The target is protein-L-isoaspartate O-methyltransferase from Mucispirillum, a member of an enzyme family that repairs damaged aspartyl residues in proteins. The sequence used may cover just one domain.

Target sequence: MILKAPRYFLEEIVAPACNNDKNIIQAFADIPRALFVDEGMKVKAYEDKALPIGMGQTISQVTTVANMLYMLELEKNNNVLEIGSGSGFVTALLSRLVTHVYAVELLPQLMEKARTAIKSLRIINVSMKSDDGGKGWKEYAPYDKIIASAGATRLPQSLAEQLKEGGILVLPLNNNLMKYKKVNGSLIEEKGMACSFVDFVGS

Starting binder, an 81-residue minibinder: DLDDLFDDVDDEVDDEDEALSQLARFLEEALAAARRGEGGEEAEPALEFIELFREARSDDERYRRALRRFVRYDRRRRERQ

This is the structural model for those sequences.
């Protein structure tokens, strides 16, 4: 049984967190978050909190995900690299928003669980592999946007190299949600709502 | 007398999982080739299928129609090779 996103989830949690971006809201409506959480946690799927997904990993808090998608400034014709795809929830959301998603997950068992969920939703524009996310995915580089869900203490050089000029990278860095834009071959930090959202959520 | 007439099912989808795998592989290869400047003929169809499946969402009838269209396209593409 797949629980659909309730109206309050879309209107009161997702919409404010993505500045009412209608495409992002529709993606959350299309992709049942309950499919991506452990069976015992499905009743909590639409609460705004991180939930366990096995192997010491979690599905991120809804507002954090919605903020990150908004910060990416996604366009329909984009190709996106996702590092640390985890449950596949963000992967599935991205598939509604862009041309193609390339997802890298370190843990093979978690990636296969995500692949099963994505297949059950009949999603076709996703490529997935299990590998060290720090390497990115050179074969399909460069990417219009890069998102990482796994925290880092420093910005991986390979991700900077694989981002298109003018592209945007969003990642948690030292417990802060950061947004970078590639300008003349270098990643430049962009200020916006990112720091205030990270401070509010307490990630 | 009785011959299995499965050879006219090329446009029908007998194995959804296989068809989806073929579609995913087609999309990955076509988009990669286009990014390298190598795949002119397949890039536009790949983008059209992505949009078609995205518009189908959870509508089973639209999804099945889209999948049949891909199977038909892929068969004709291979016959031209």
């Amino acid at each position: 049984m797949i629980l659909k996103a309730p109206r309050y989830f879309l209107e009161e949690i997702v919409a404010p967190a993505c500045n009412n971006d209608k495409n992002i809201i529709q993606a959350f409506a299309d992709i049942p978050r309950a499919l991506f959480v452990d069976e015992g946690m499905k009743v909590k799927a639409y609460e705004d909190k991180a939930l366990p997904i096995g192997m010491g990993q979690t599905i991120s808090q809804v507002t954090t995900v919605a903020n990150m998608l908004y910060m990416l400034e996604l366009e329909k014709n984009n190709n996106v690299l996702e590092i640390g795809s985890g449950s596949g929830f963000v992967t599935a959301l991205l598939s509604r928003l862009v041309t193609h998603v390339y997802a890298v997950e370190l843990l093979p068992q978690l990636m296969e669980k995500a692949r099963t969920a994505i297949k059950s939703l009949r999603i076709i524009n996703v490529s997935m592999k299990s590998d060290d996310g720090g390497k990115g995915w050179k074969e399909y580089a460069p990417y219009d946007k890069i998102i990482a869900s796994a925290g880092a203490t420093r910005l991986p050089q390979s991700l900077a190299e694989q981002l298109k000029e003018g592209g945007i990278l969003v990642l948690p860095l030292n417990n802060n949600l950061m947004k970078y834009k590639k300008v003349n071959g270098s990643l430049i930090e962009e200020k916006g709502m990112a720091c205030s959202f990270v401070d509010f959520v307490g990630s | 007398d009785l011959d299995d007439l499965f050879d006219d099912v090329d446009d029908e989808v007998d194995d959804e999982d296989e068809a989806l795998s073929q579609l995913a592989r087609f999309l990955e290869e076509a988009l990669a080739a286009a990014r390298r400047g190598e795949g002119g003929e397949e890039a536009e169809p790949a983008l059209e299928f992505i949009e078609l499946f995205r518009e189908a969402r959870s509508d089973d009838e639209r999804y099945r129609r889209a999948l049949r269209r891909f199977v038909r396209y892929d068969r004709r593409r291979r016959e031209r090779q």

The site on the target spans helices, strands and loops. One loop carries Arg122, Ile123 and Ile124, with Lys119 on the preceding helix. The site also takes in the stretch from Ser95 to Tyr102, along with Ser127 and Tyr140.

Every structure and outcome here is computed, and nothing has been measured. Each variant makes one replacement in the parent sequence, meaning the best design so far.

## Glu28 to Asp

Binder Glu28, in helix 2, hydrogen-bonds to target Ser127 and Tyr140 and rests against the Tyr140 ring. Basically, shortening it to Asp pushes predicted binding downward.

Asp28 keeps the bond to Ser127 and adds one to His100, but loses Tyr140. The charge is unchanged, so the shorter reach is the likely problem. Glu28 stays.

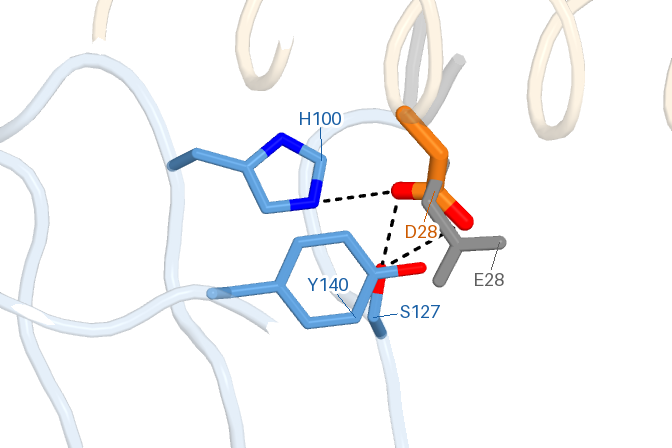
Glu28 to Asp beside target His100, Ser127 and Tyr140, with the old side chain gray, the new one orange and the target's residues blue. Throughout, dashed lines are the polar contacts of just the one model drawn; the text follows the consensus of the predictions, so the two can differ.

## Tyr63 to Met

Binder Tyr63, in helix 4, lies against target Arg122. Consider Met here, which tends to worsen modelled binding.

Met63 still touches Arg122, and although binder Leu20 and Arg35 gain contacts, binder Ile50 loses target Asn125. An aromatic ring may suit arginine's flat, charged end better than a flexible chain does. The parent sequence is unchanged.

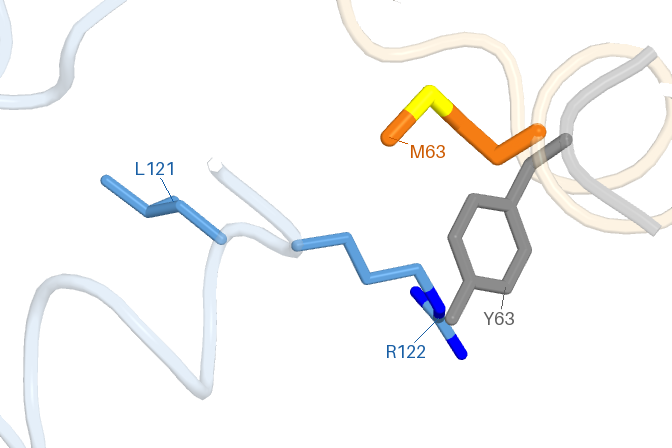
Tyr63 to Met, with target Leu121 and Arg122.

## Leu23 to Lys

Binder Leu23, in helix 2, makes a hydrophobic contact with target Ile124. Against the target, the Lys variant is predicted to perform far worse than the parent sequence.

No reliable bound arrangement emerges, so its contacts cannot be read. Burying a charge against isoleucine is probably too costly, and Leu23 is retained.

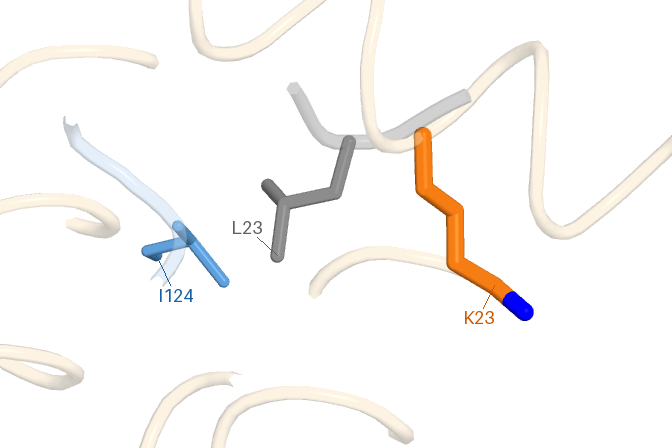
Leu23 to Lys, laid onto the earlier design's pose near target Ile124.

## Arg54 to Ile

Binder Arg54, in helix 3, leans on target Arg96 and hydrogen-bonds to the backbone of Val98, though it sits near the like charge of Lys76. Once it becomes Ile, the predicted interaction is severely undermined.

Only a bond from its own backbone to Arg96 is seen. Arginine's reach and hydrogen bonding apparently outweigh any repulsion from Lys76, so Arg54 stays.

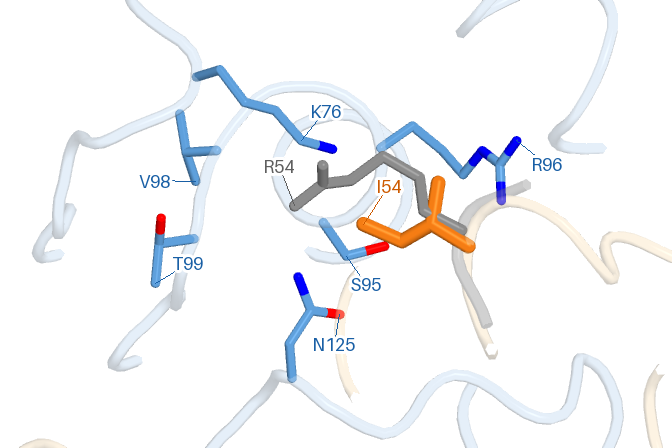
Arg54 to Ile, with target Lys76, Ser95, Arg96 and Val98.

## Glu28 to Tyr

Binder Glu28, which links target Ser127 and Tyr140, is now replaced by an aromatic residue. The computed annotation for Tyr is strongly affinity-reducing.

Tyr28 packs against Tyr140 and hydrogen-bonds to it, but the Ser127 bond disappears and binder Ala32 loses touch with Tyr140. Taken with the Asp variant, this suggests that glutamate has the size and chemistry to engage both partners. It is kept.

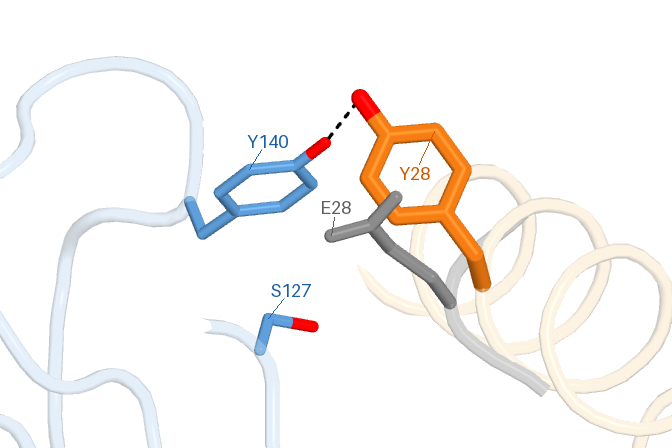
Glu28 to Tyr, with target Ser127 and Tyr140.

## Leu20 to Tyr

Binder Leu20, in helix 2, only grazes target Ile124. Upon its replacement with Tyr, the complex is predicted to form more readily.

Tyr20 nestles against target Lys119, Arg122, Ile123 and Ile124, and hydrogen-bonds to the backbone of Ile123. Filling this underused space seems to more than repay the loss of a salt bridge between binder Glu16 and target Arg122. This variant becomes the parent sequence.

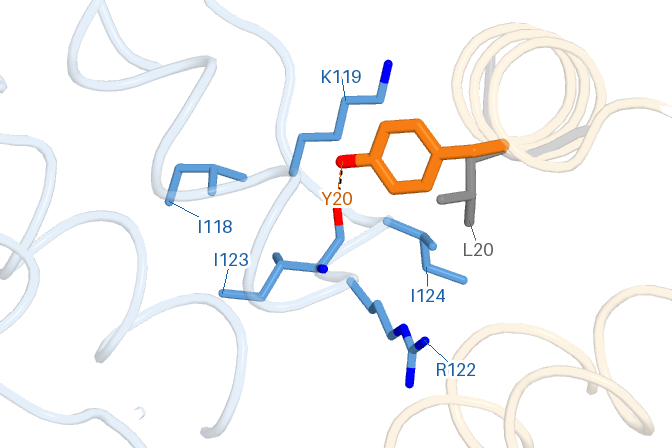
Leu20 to Tyr, with target Lys119, Arg122, Ile123 and Ile124.

## Leu27 to Val

Binder Leu27, in helix 2, sits against target Ile124. Basically, trimming it to Val pushes predicted binding upward.

Val27 merely brushes His100 and Ile124, while binder Ile50 gains contact with target Ile124 and loses Thr99. The smaller side chain may let its neighbours settle better, though the contacts do not clearly explain the gain. Val27 joins Tyr20 in the parent sequence.

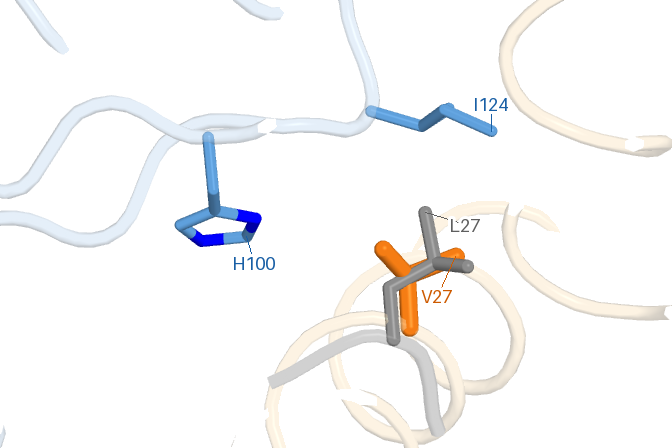
Leu27 to Val, with target His100 and Ile124.

## Ser21 to Asp

Binder Ser21, in helix 2, has no lasting contact with the target. Consider Asp here, which tends to leave predicted binding alone.

Asp21 forms a salt bridge with target Lys119. That lysine already pairs with binder Asp17, so another acid may add little. The replacement is not carried forward.

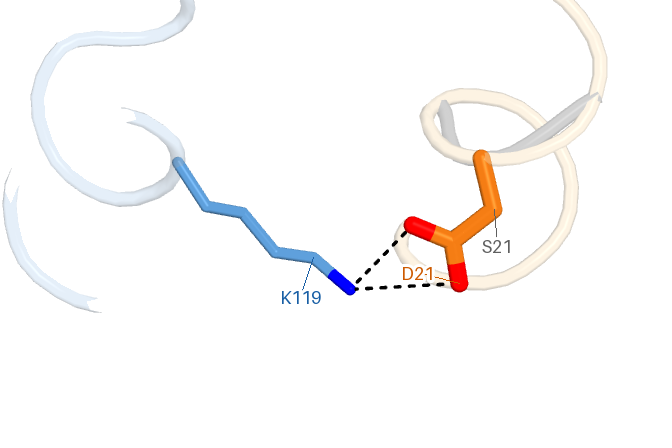
Ser21 to Asp, with target Lys119.

## Phe53 to Asn

Binder Phe53, in helix 3, rests on target Ile124. Against the target, the Asn variant is expected to perform on par with the parent sequence.

Asn53 still touches Ile124 and adds a hydrogen bond to the backbone of Arg122. Among other shifts, binder Ala24 gains contact with Ile124 while Ile50 loses it. The gains and losses plausibly cancel, and Phe53 stays.

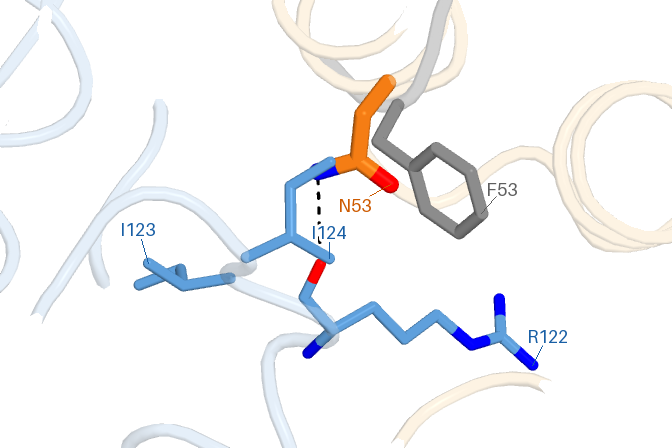
Phe53 to Asn, with target Arg122, Ile123 and Ile124.

## Leu47 to Ala

Binder Leu47, in helix 3, makes only glancing contact with target Thr99. Once it is cut back to Ala, the modelled interaction is undermined.

Ala47 has no steady partner on the target. So small a loss hardly explains the result, and leucine may also support the binder's own fold. Leu47 is retained.

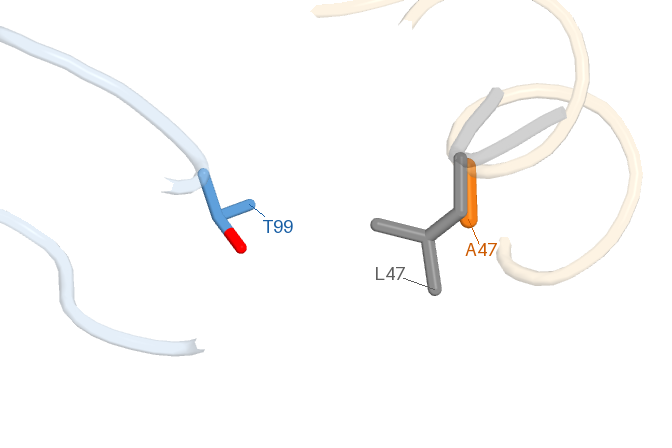
Leu47 to Ala, with target Thr99.

## Glu79 to Ala

Binder Glu79, near the end of helix 4, makes no persistent contact with the target. The computed annotation for Ala is affinity-neutral.

Ala79 makes none either, so the position is probably too remote to matter. The parent sequence stands.

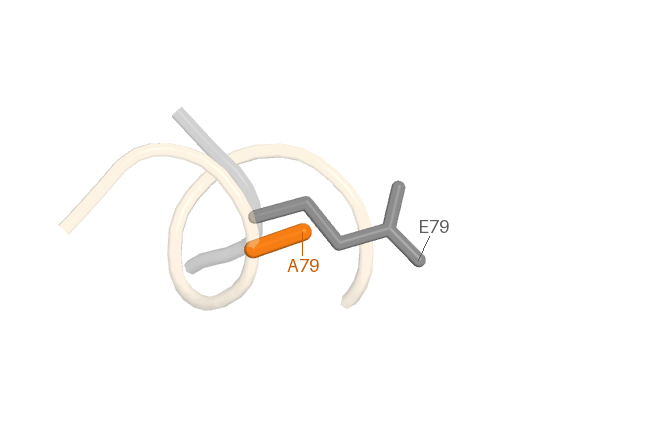
Glu79 to Ala, with no target residue close enough to be drawn.

## Asp60 to Ser

Binder Asp60, in helix 4, forms a salt bridge with target Arg122. Upon its replacement with Ser, the complex is predicted to form less readily.

Ser60 hydrogen-bonds to Arg122, and binder Arg35 gains a bond to the backbone of target Tyr140. These seem a poor exchange for a charge pair, and Asp60 stays.

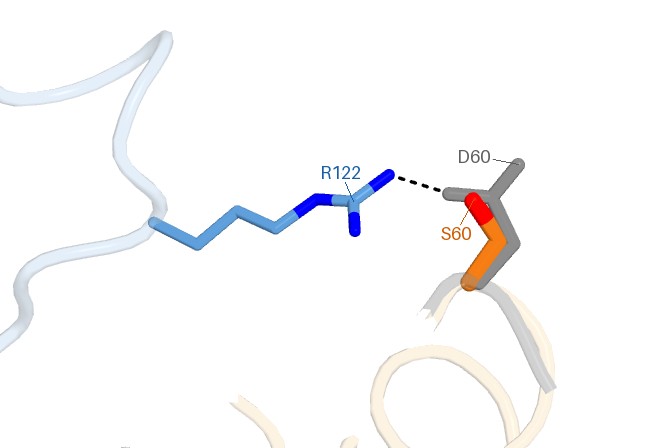
Asp60 to Ser, with target Arg122.

## Phe53 to Gln

Binder Phe53, against target Ile124, is now exchanged for a longer amide than Asn. Basically, Gln pushes predicted binding downward.

Gln53 still touches Ile124, hydrogen-bonds to the backbones of Arg122 and Ile124, and bonds to Arg96 through its own backbone. Elsewhere, binder Asp17 loses its salt bridge to Lys119, Glu28 its packing against Tyr140, and Arg54 its bond to the Ser95 backbone. Since Asn is tolerated, polarity alone is an unlikely cause, and the extra length may shift the binder. Phe53 is kept.

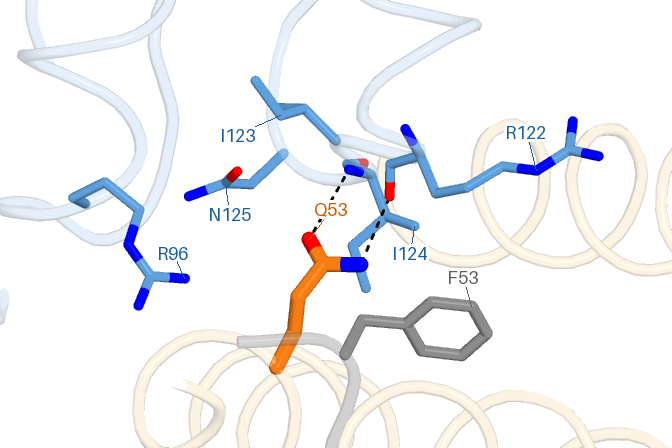
Phe53 to Gln, with target Arg96, Arg122 and Ile124.

## Ser58 to Phe

Binder Ser58, in the loop between helices 3 and 4, just skims target Arg122. Consider Phe here, which tends to leave computed binding alone.

Phe58 settles against target Leu121, but this peripheral contact may be too exposed to contribute much. It is not adopted.

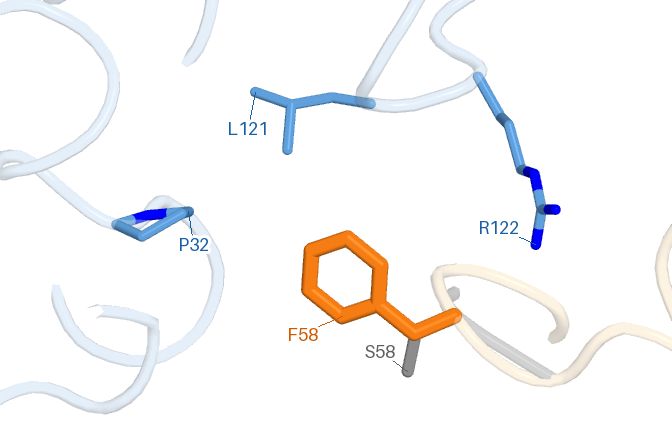
Ser58 to Phe, with target Pro32, Leu121 and Arg122.

## Leu31 to Phe

Binder Leu31, in helix 2, fits against target Thr99 and His100. Against the target, the Phe variant is predicted to perform worse than the parent sequence.

Phe31 keeps both partners, but binder Arg35 trades its hydrogen bond to Tyr102 for bonds to the backbones of Tyr140 and Pro142. The ring may be too bulky for a spot that leucine already fills. Leu31 stays.

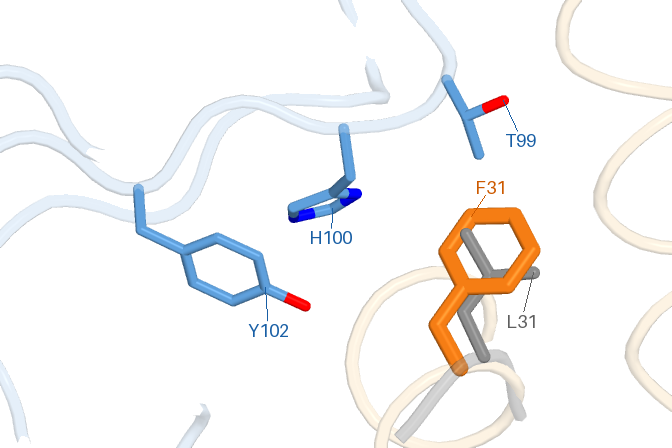
Leu31 to Phe, with target Thr99, His100 and Tyr102.

## The resulting design

The best design carries Leu20 to Tyr and Leu27 to Val. It is predicted to bind far better than the starting binder, and its interface is modelled with confidence.

Final sequence: DLDDLFDDVDDEVDDEDEAYSQLARFVEEALAAARRGEGGEEAEPALEFIELFREARSDDERYRRALRRFVRYDRRRRERQ

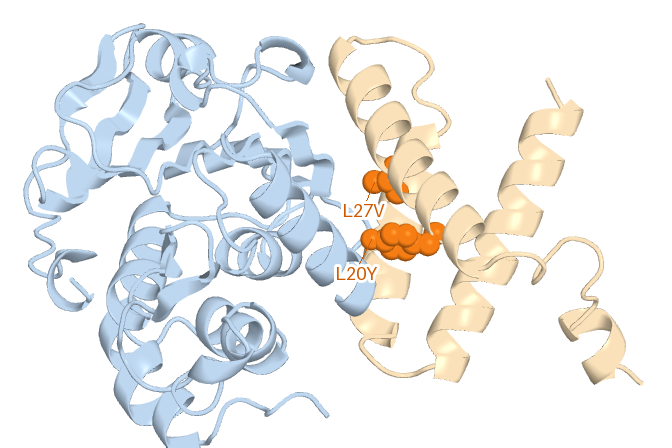
The whole final complex, with the target pale blue, the binder pale orange and the side chains that differ from the start shown as orange spheres.

The predictions favor a hydrophobic cluster around target Ile124, with binder Leu23 and Ile50 against it, a compact Val at position 27, and Tyr20 reaching the loop backbone. Position 53 accepts Phe or Asn, but Gln fares worse. Around this cluster, target Arg122 prefers an acid at binder position 60 and an aromatic ring at 63. Binder Glu28 suits target Ser127 and Tyr140, Arg54 supplies hydrogen bonds to the backbone near Arg96, and leucine does better than the alternatives tried at 31 and 47.

The changes to avoid most are a positive charge at binder position 23, a bulky ring at 28 and a short hydrophobic side chain at 54. Added contacts at the rim, as at positions 21 and 58, bring no clear predicted benefit, and a new hydrogen bond is best judged by what the rest of the interface gives up for it.